Researcher: The site on this Micrococcus PaaI family thioesterase mixes strand and loop backbone, which offers hydrogen bonds, with many nonpolar side chains and a few charged ones. How does a nanobody satisfy that mixture?

The target is RAPPPAVTAAVAPGARFAPKPELANPSGAVHGGAMTLRAVVAAQAAMPDRELYDVQAVRVVFTRPGHGEMVALTRVRHAGRSLRLVDVDLVPVGEDGAPIAEKPMVQVQVTFRAAR

The starting nanobody is QVQLVESGGGVVQTGDSLMLSCTVSGHDFNNNGKGWFRQTPRKQREFVAAINAFGELIIYGNSVKGRFTVSRDNAKNMVYLRMNSLKPEDTAVYFCAVSPYYNYVSRKEEYYEYWGQGTQVTVSS

A model of the two together, with the target as the first chain:
């Protein structure tokens, strides 16, 4: 019996999700709209003052079919007073539950602008 | 321009405690995840500990778990590594590194974008 693998990574509880069957086509690939929505939600969560900003734009690049459990990895690219840029990569998970950051399925950039 | 500066290294005796500090200057990455690594001559860099942006995710290398504690003070832009029960095998140059991700920690070096110059810790018998 092999020893348990070492822990290589951890993600915040809200960053991980598994698609429901109804969000996938017959081949098991998750619809792009569902993945985009989850990425936007993750971007909003990375902004503790999100009530002061509105989503102005969402740019999405689909690089691989989305299957199975995925993780929304967030980074804040810019945090100015009038403009916030947040990137989100939706990535698959490996055998140990760790995200595979180098194999994004969807890459999303959310532009936030200060609310009037 | 991101710069990381480690401090707090030095020479101590086996069984002593030491606290390393890491500061980030000149950008908005202050709240990003941080990792601690260490290097001895002729060995690959070893993962020590990582902490995410808000401190709710922490992982340790197996050789230091239970003895070392990573923590952070975002108001002061500081990340700390408290090292207890030090052993001669803890002797190394300790490096602080910054990850771009807010909600993820990893022991893998490729997830860290910026690295400090390192601070020497020497543990005598």
């Amino acid at each position: 019996r092999a020893p348990p693998p070492a822990v290589t990574a951890a993600v915040a509880p809200g960053a991980r999700f598994a698609p429901k069957p109804e969000l996938a086509n017959p081949s098991g690939a998750v619809h792009g709209g569902a993945m985009t929505l989850r990425a936007v939600v993750a971007a909003q969560a990375a902004m503790p003052d999100r009530e002061l900003y509105d989503v102005q734009a969402v740019r999405v690049v689909f690089t691989r079919p989305g299957h199975g459990e995925m993780v929304a990895l967030t980074r804040v690219r810019h945090a100015g007073r009038s403009l916030r840029l947040v990137d989100v990569d939706l990535v698959p998970v490996g055998e140990d539950g760790a995200p595979i950051a180098e194999k994004p399925m969807v890459q999303v950039q959310v532009t936030f602008r200060a609310a009037r | 321009q991101v710069q990381l500066v480690e401090s707090g290294g030095g020479v101590v005796q086996t069984g002593d405690s030491l606290m390393l500090s890491c500061t980030v200057s000149g950008h908005d990455f202050n709240n990003n995840g941080k990792g601690w690594f260490r290097q001895t001559p002729r060995k690959q860099r070893e993962f020590v500990a990582a902490i995410n942006a808000f401190g709710e995710l922490i992982i340790y290398g197996n050789s230091v778990k239970g003895r070392f504690t990573v923590s952070r003070d975002n108001a002061k832009n500081m990340v700390y590594l408290r090292m207890n029960s030090l052993k001669p095998e803890d002797t190394a140059v300790y490096f602080c590194a910054v990850s771009p991700y807010y909600n993820y920690v990893s022991r893998k070096e490729e997830y860290y974008e910026y690295w400090g110059q390192g601070t020497q810790v020497t543990v005598s018998s």

Modeller: Numbering runs sequentially along each chain, with no antibody scheme. All structures and binding effects here are computed, not measured, and may be mistaken. Each variant is compared with the parent, the best design so far.

Researcher: Binder Y102, in CDR3, pairs its backbone with target T74 and rests against V76. Is Y102V worth making?

Modeller: Probably, yes. A gain in binding is predicted, and this becomes the parent. Valine keeps the backbone bond and packs against target A46. A compact, branched side chain may suit this strand-like pairing better.

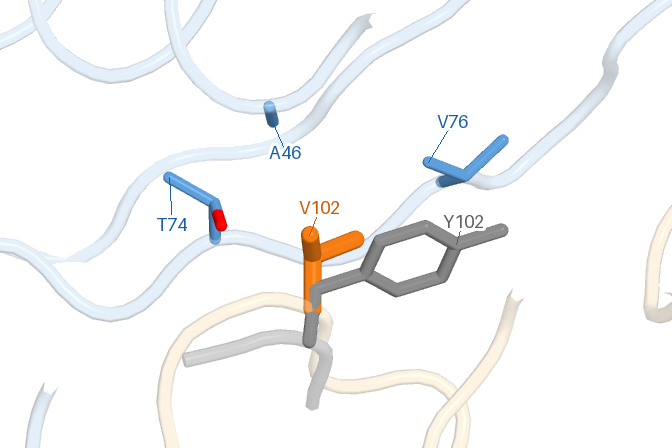
Y102V beside target A46, T74 and V76, with the old side chain gray, the new one orange and target residues blue. Here and below, any dashes link polar atoms that lie close in one sampled model; only those that persist from model to model count as bonds in the text.

Researcher: Binder D28, in CDR1, grazes target A79. How does predicted affinity change with D28Y?

Modeller: It holds steady, so the parent stays. Binder F29 gains contact with target V76, but the tyrosine itself still only grazes A79, suggesting a peripheral position.

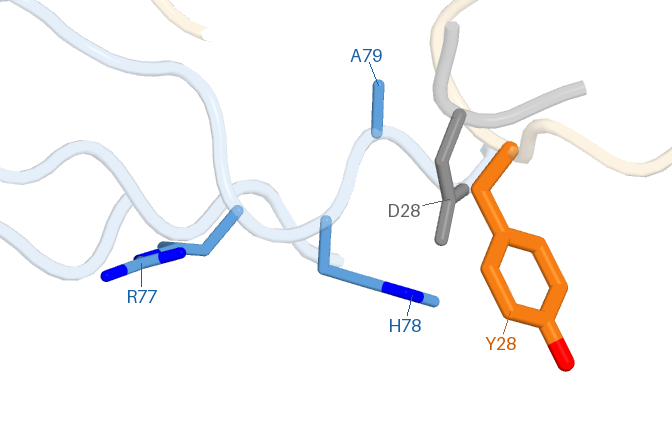
D28Y near target R77, H78 and A79.

Researcher: Binder N103, in CDR3, hydrogen-bonds to target T74 and the backbones of A12, A72 and T74. What is your best estimate for N103S?

Modeller: It greatly weakens binding, by this estimate, and no reliable pose emerges. Serine is probably too short, with too few polar groups, to replace the amide's network.

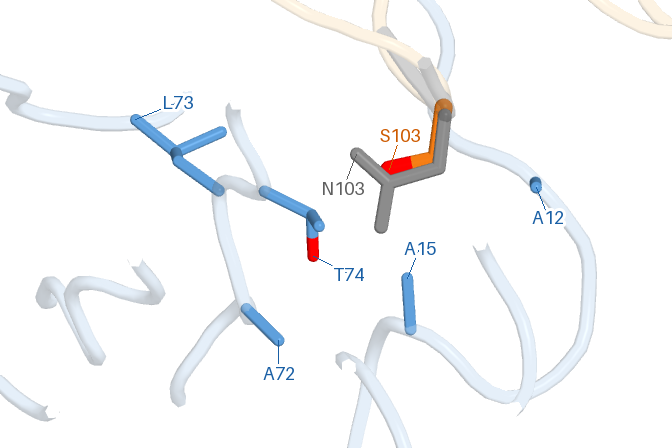
N103S among target A12, A15, A72, L73 and T74.

Researcher: Binder V102 touches target A46 and pairs with T74. Would you expect V102A to bind less well than the parent?

Modeller: Yes, weaker binding is expected. The backbone bond survives, but the A46 contact goes, as does binder V105's packing against target A10. Alanine seems too small to fill the space.

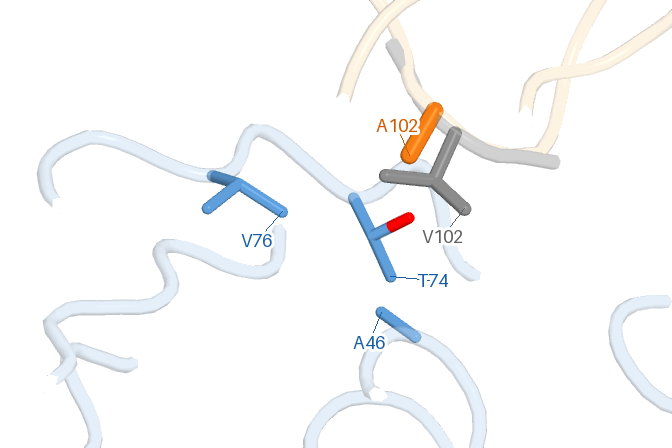
V102A beside target A46, T74 and V76.

Researcher: Binder Y101, in CDR3, lies against target L73 and R75. Does Y101Q strengthen or weaken the complex?

Modeller: It weakens it, in the prediction. Glutamine keeps R75 but loses L73, so the broad ring probably matters for covering both.

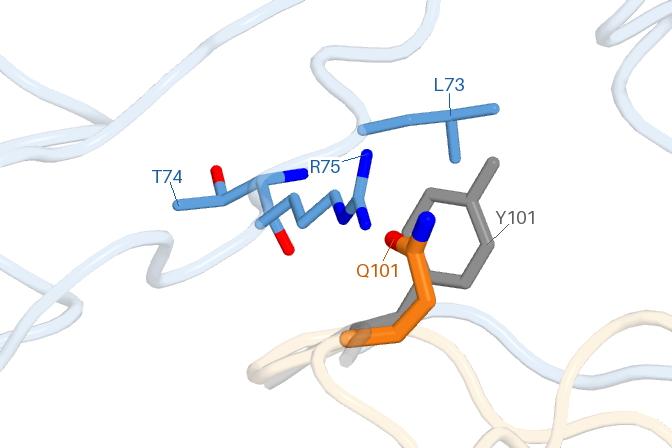
Y101Q beside target L73, T74 and R75.

Researcher: Binder P100, also in CDR3, sits against target R75. Is P100N favourable or unfavourable?

Modeller: Unfavourable for predicted binding. Asparagine only skims R75. Proline likely supplies both a nonpolar surface and a restraint on the loop's shape.

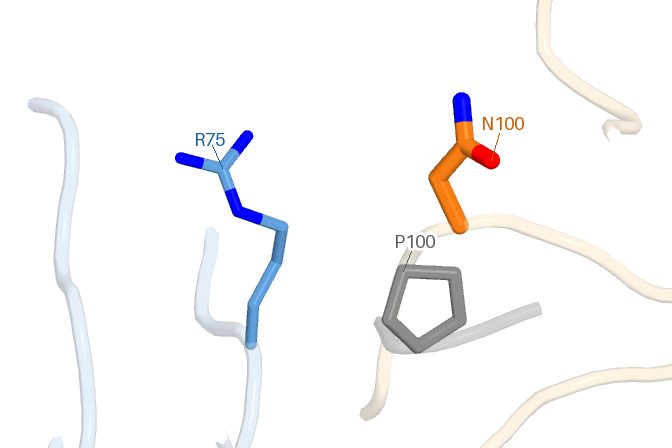
P100N beside target R75.

Researcher: Binder Y104, in CDR3, nestles among target A9, V11, L73 and P99. Is Y104R worthwhile?

Modeller: Probably not; binding is predicted to fall sharply, with no dependable pose. Those four neighbours are nonpolar, so burying a charge among them is probably costly.

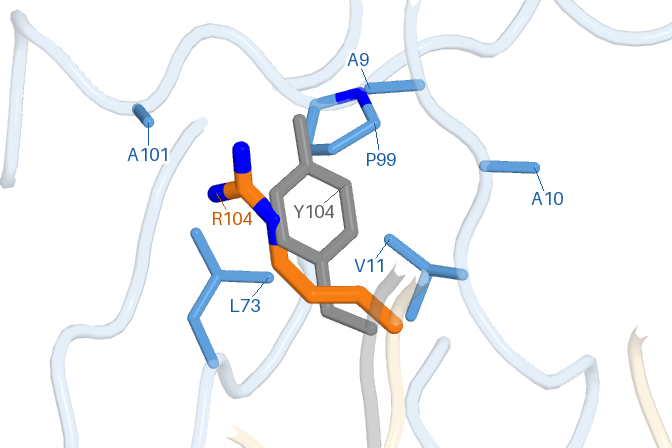
Y104R among target A9, A10, V11, L73, P99 and A101.

Researcher: Binder L57, in CDR2, covers target A10, V11 and A12. Describe the effect of L57S.

Modeller: Predicted affinity stays level, and leucine is kept. Serine touches A10 and hydrogen-bonds to the V11 backbone, while binder P100 loses its packing against target R75. The new bond may offset the lost contacts.

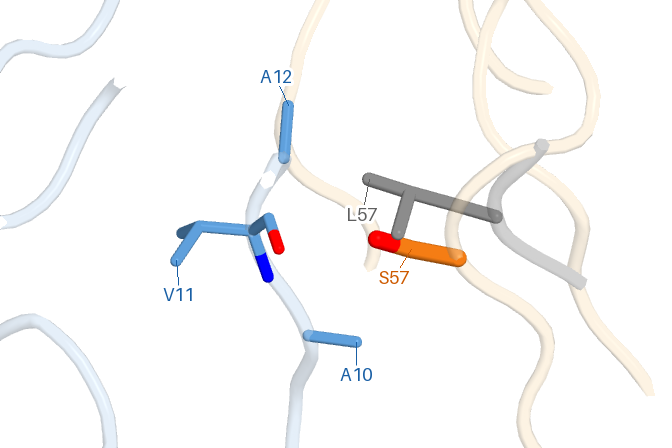
L57S beside target A10, V11 and A12.

Researcher: In the parent, binder I59 of CDR2 only brushes target V7 through A10. Does I59L strengthen, weaken or preserve binding?

Modeller: It preserves it, by this estimate, so the parent stands. Leucine packs against target V7 and A9, and binder R107 also reaches V7, yet these added contacts bring no evident benefit.

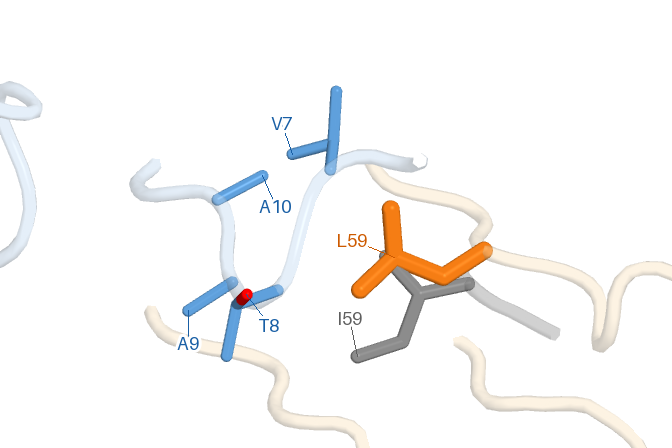
I59L beside target V7, T8, A9 and A10.

Researcher: Binder S106, in CDR3, lightly touches target T8 and A9. Would you anticipate weaker binding from S106G?

Modeller: No, comparable binding is anticipated, and serine remains. Glycine makes the same faint contacts, so the side chain apparently adds little.

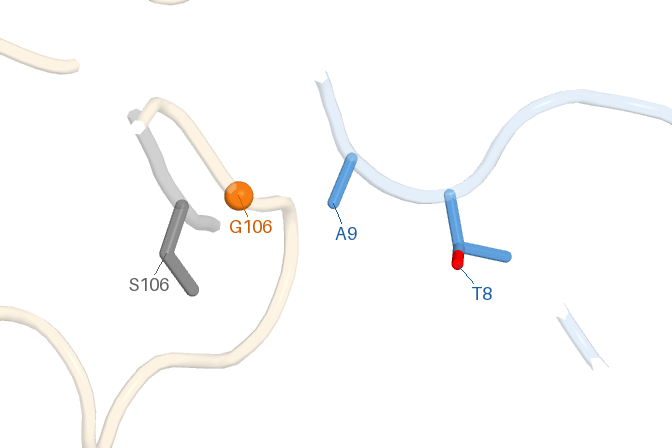
S106G beside target T8 and A9.

Researcher: Binder Y104 is still surrounded by target A9, V11, L73 and P99. What does Y104M do to the complex?

Modeller: It is predicted to strengthen it, and this becomes the parent. Methionine touches the same four residues, so the list of contacts doesn't explain the gain. A flexible, uncharged chain may settle into this nonpolar patch better than a rigid ring or a charged arginine.

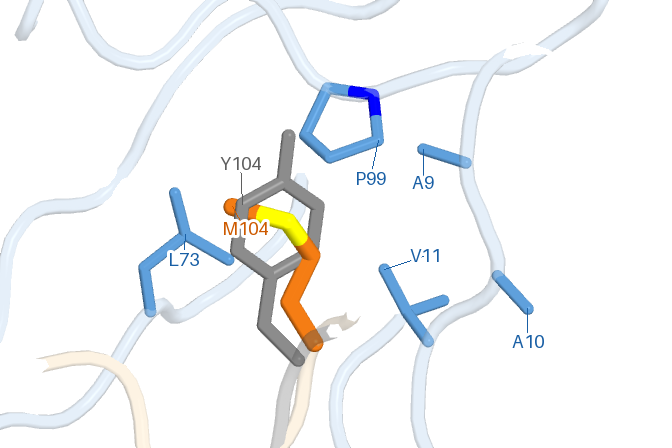
Y104M among target A9, A10, V11, L73 and P99.

Researcher: Binder F29, in CDR1, makes glancing contact with target V76. State whether F29M is favourable.

Modeller: It is predicted to be unfavourable. Methionine has no lasting target contact, although binder D28 now hydrogen-bonds to and packs against target H78, and binder V102 reaches target V76. The contacts leave the loss unexplained; phenylalanine may support CDR1's shape.

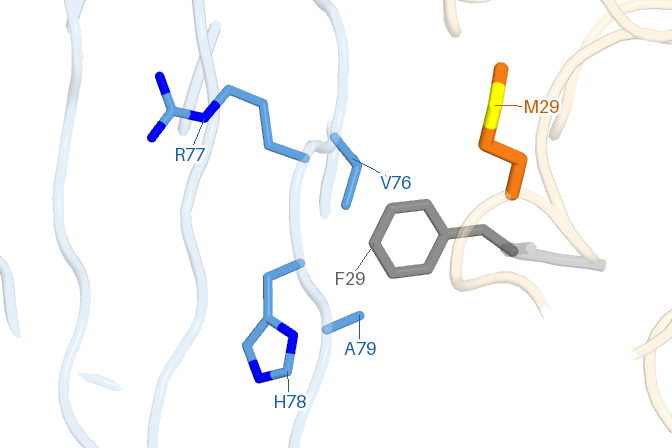
F29M near target V76, R77, H78 and A79.

Researcher: Binder N103 links target A12, A72 and T74 and also packs against T74. Is N103P worth considering?

Modeller: Probably not; a large loss of binding is predicted, and the pose becomes uncertain. Proline lacks both the side-chain amide and a backbone NH, which likely dismantles the network.

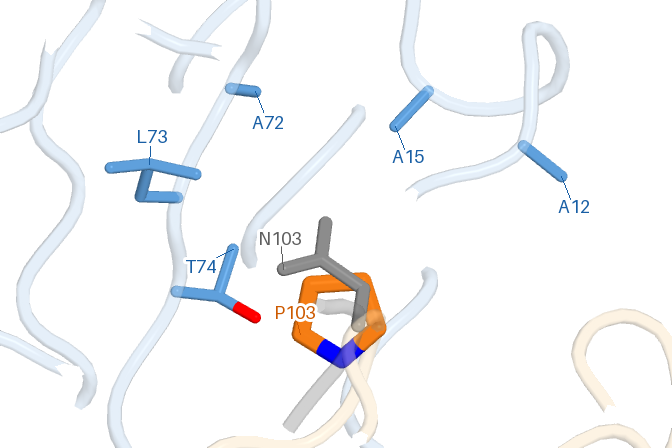
N103P among target A12, A15, A72, L73 and T74.

Researcher: With those same asparagine contacts in the parent, how does predicted affinity respond to N103Y?

Modeller: It falls steeply. Tyrosine keeps the backbone bond to target A12, packs against A12, A15, A42, A46 and T74, and hydrogen-bonds to the A42 and A46 backbones. Binder K108 also gains contact with target T8. But the bonds to target A72 and T74 vanish. Together with serine and proline, this suggests that asparagine's precise bonding matters more than added contact.

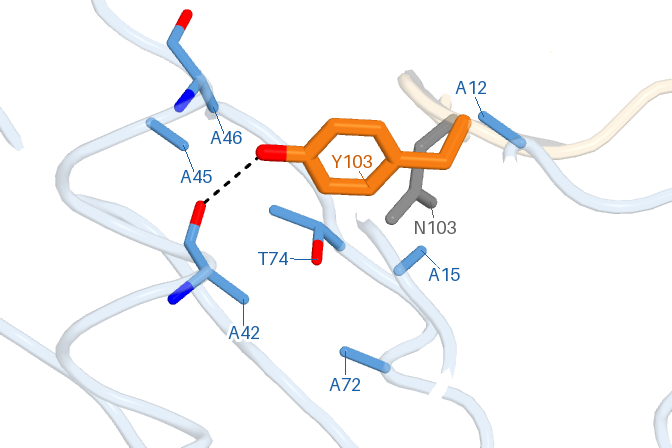
N103Y among target A12, A15, A42, A45, A46, A72 and T74.

Researcher: Binder E110, in CDR3, has no persistent contact with the target. What is your estimate for E110K?

Modeller: It strengthens binding, by this estimate, and is kept. Lysine forms a salt bridge with target E102, and binder N31 gains contact with target V76. Reversing the charge plausibly turns a mild repulsion into an attraction.

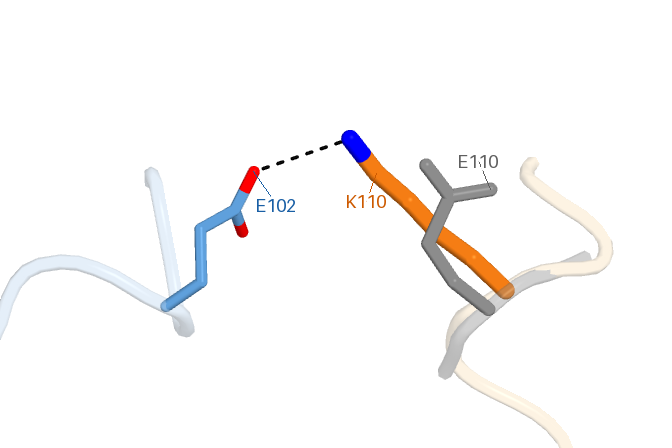
E110K beside target E102.

Researcher: Which design is best overall?

Modeller: The one carrying Y102V, Y104M and E110K. It is predicted to bind far better than the start, with a confidently modelled interface.

Its sequence is QVQLVESGGGVVQTGDSLMLSCTVSGHDFNNNGKGWFRQTPRKQREFVAAINAFGELIIYGNSVKGRFTVSRDNAKNMVYLRMNSLKPEDTAVYFCAVSPYVNMVSRKEKYYEYWGQGTQVTVSS

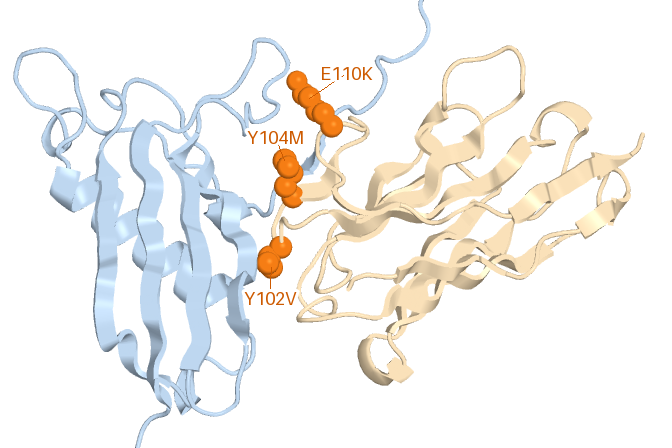
The whole final complex, with the target pale blue, the binder pale orange and side chains that differ from the start as orange spheres.

Researcher: What does this target want from a binder?

Modeller: The predictions favour a CDR3 that lays its backbone along the target's, with binder V102, N103, V105 and R107 pairing with target T74, A12, A10 and T8, respectively. They favour asparagine at binder 103 for its hydrogen bonds, a compact branched side chain at 102, and a flexible nonpolar one at 104. Binder P100 and Y101 cover target R75 and L73, while a positive charge at binder 110 complements target E102.

Binder positions 28, 57, 59 and 106 tolerate the substitutions tried, without predicted gain. The predictions argue against replacing binder N103, burying charge at 104, shrinking 102 to alanine, putting polar amides at 100 or 101, and exchanging F29 for methionine.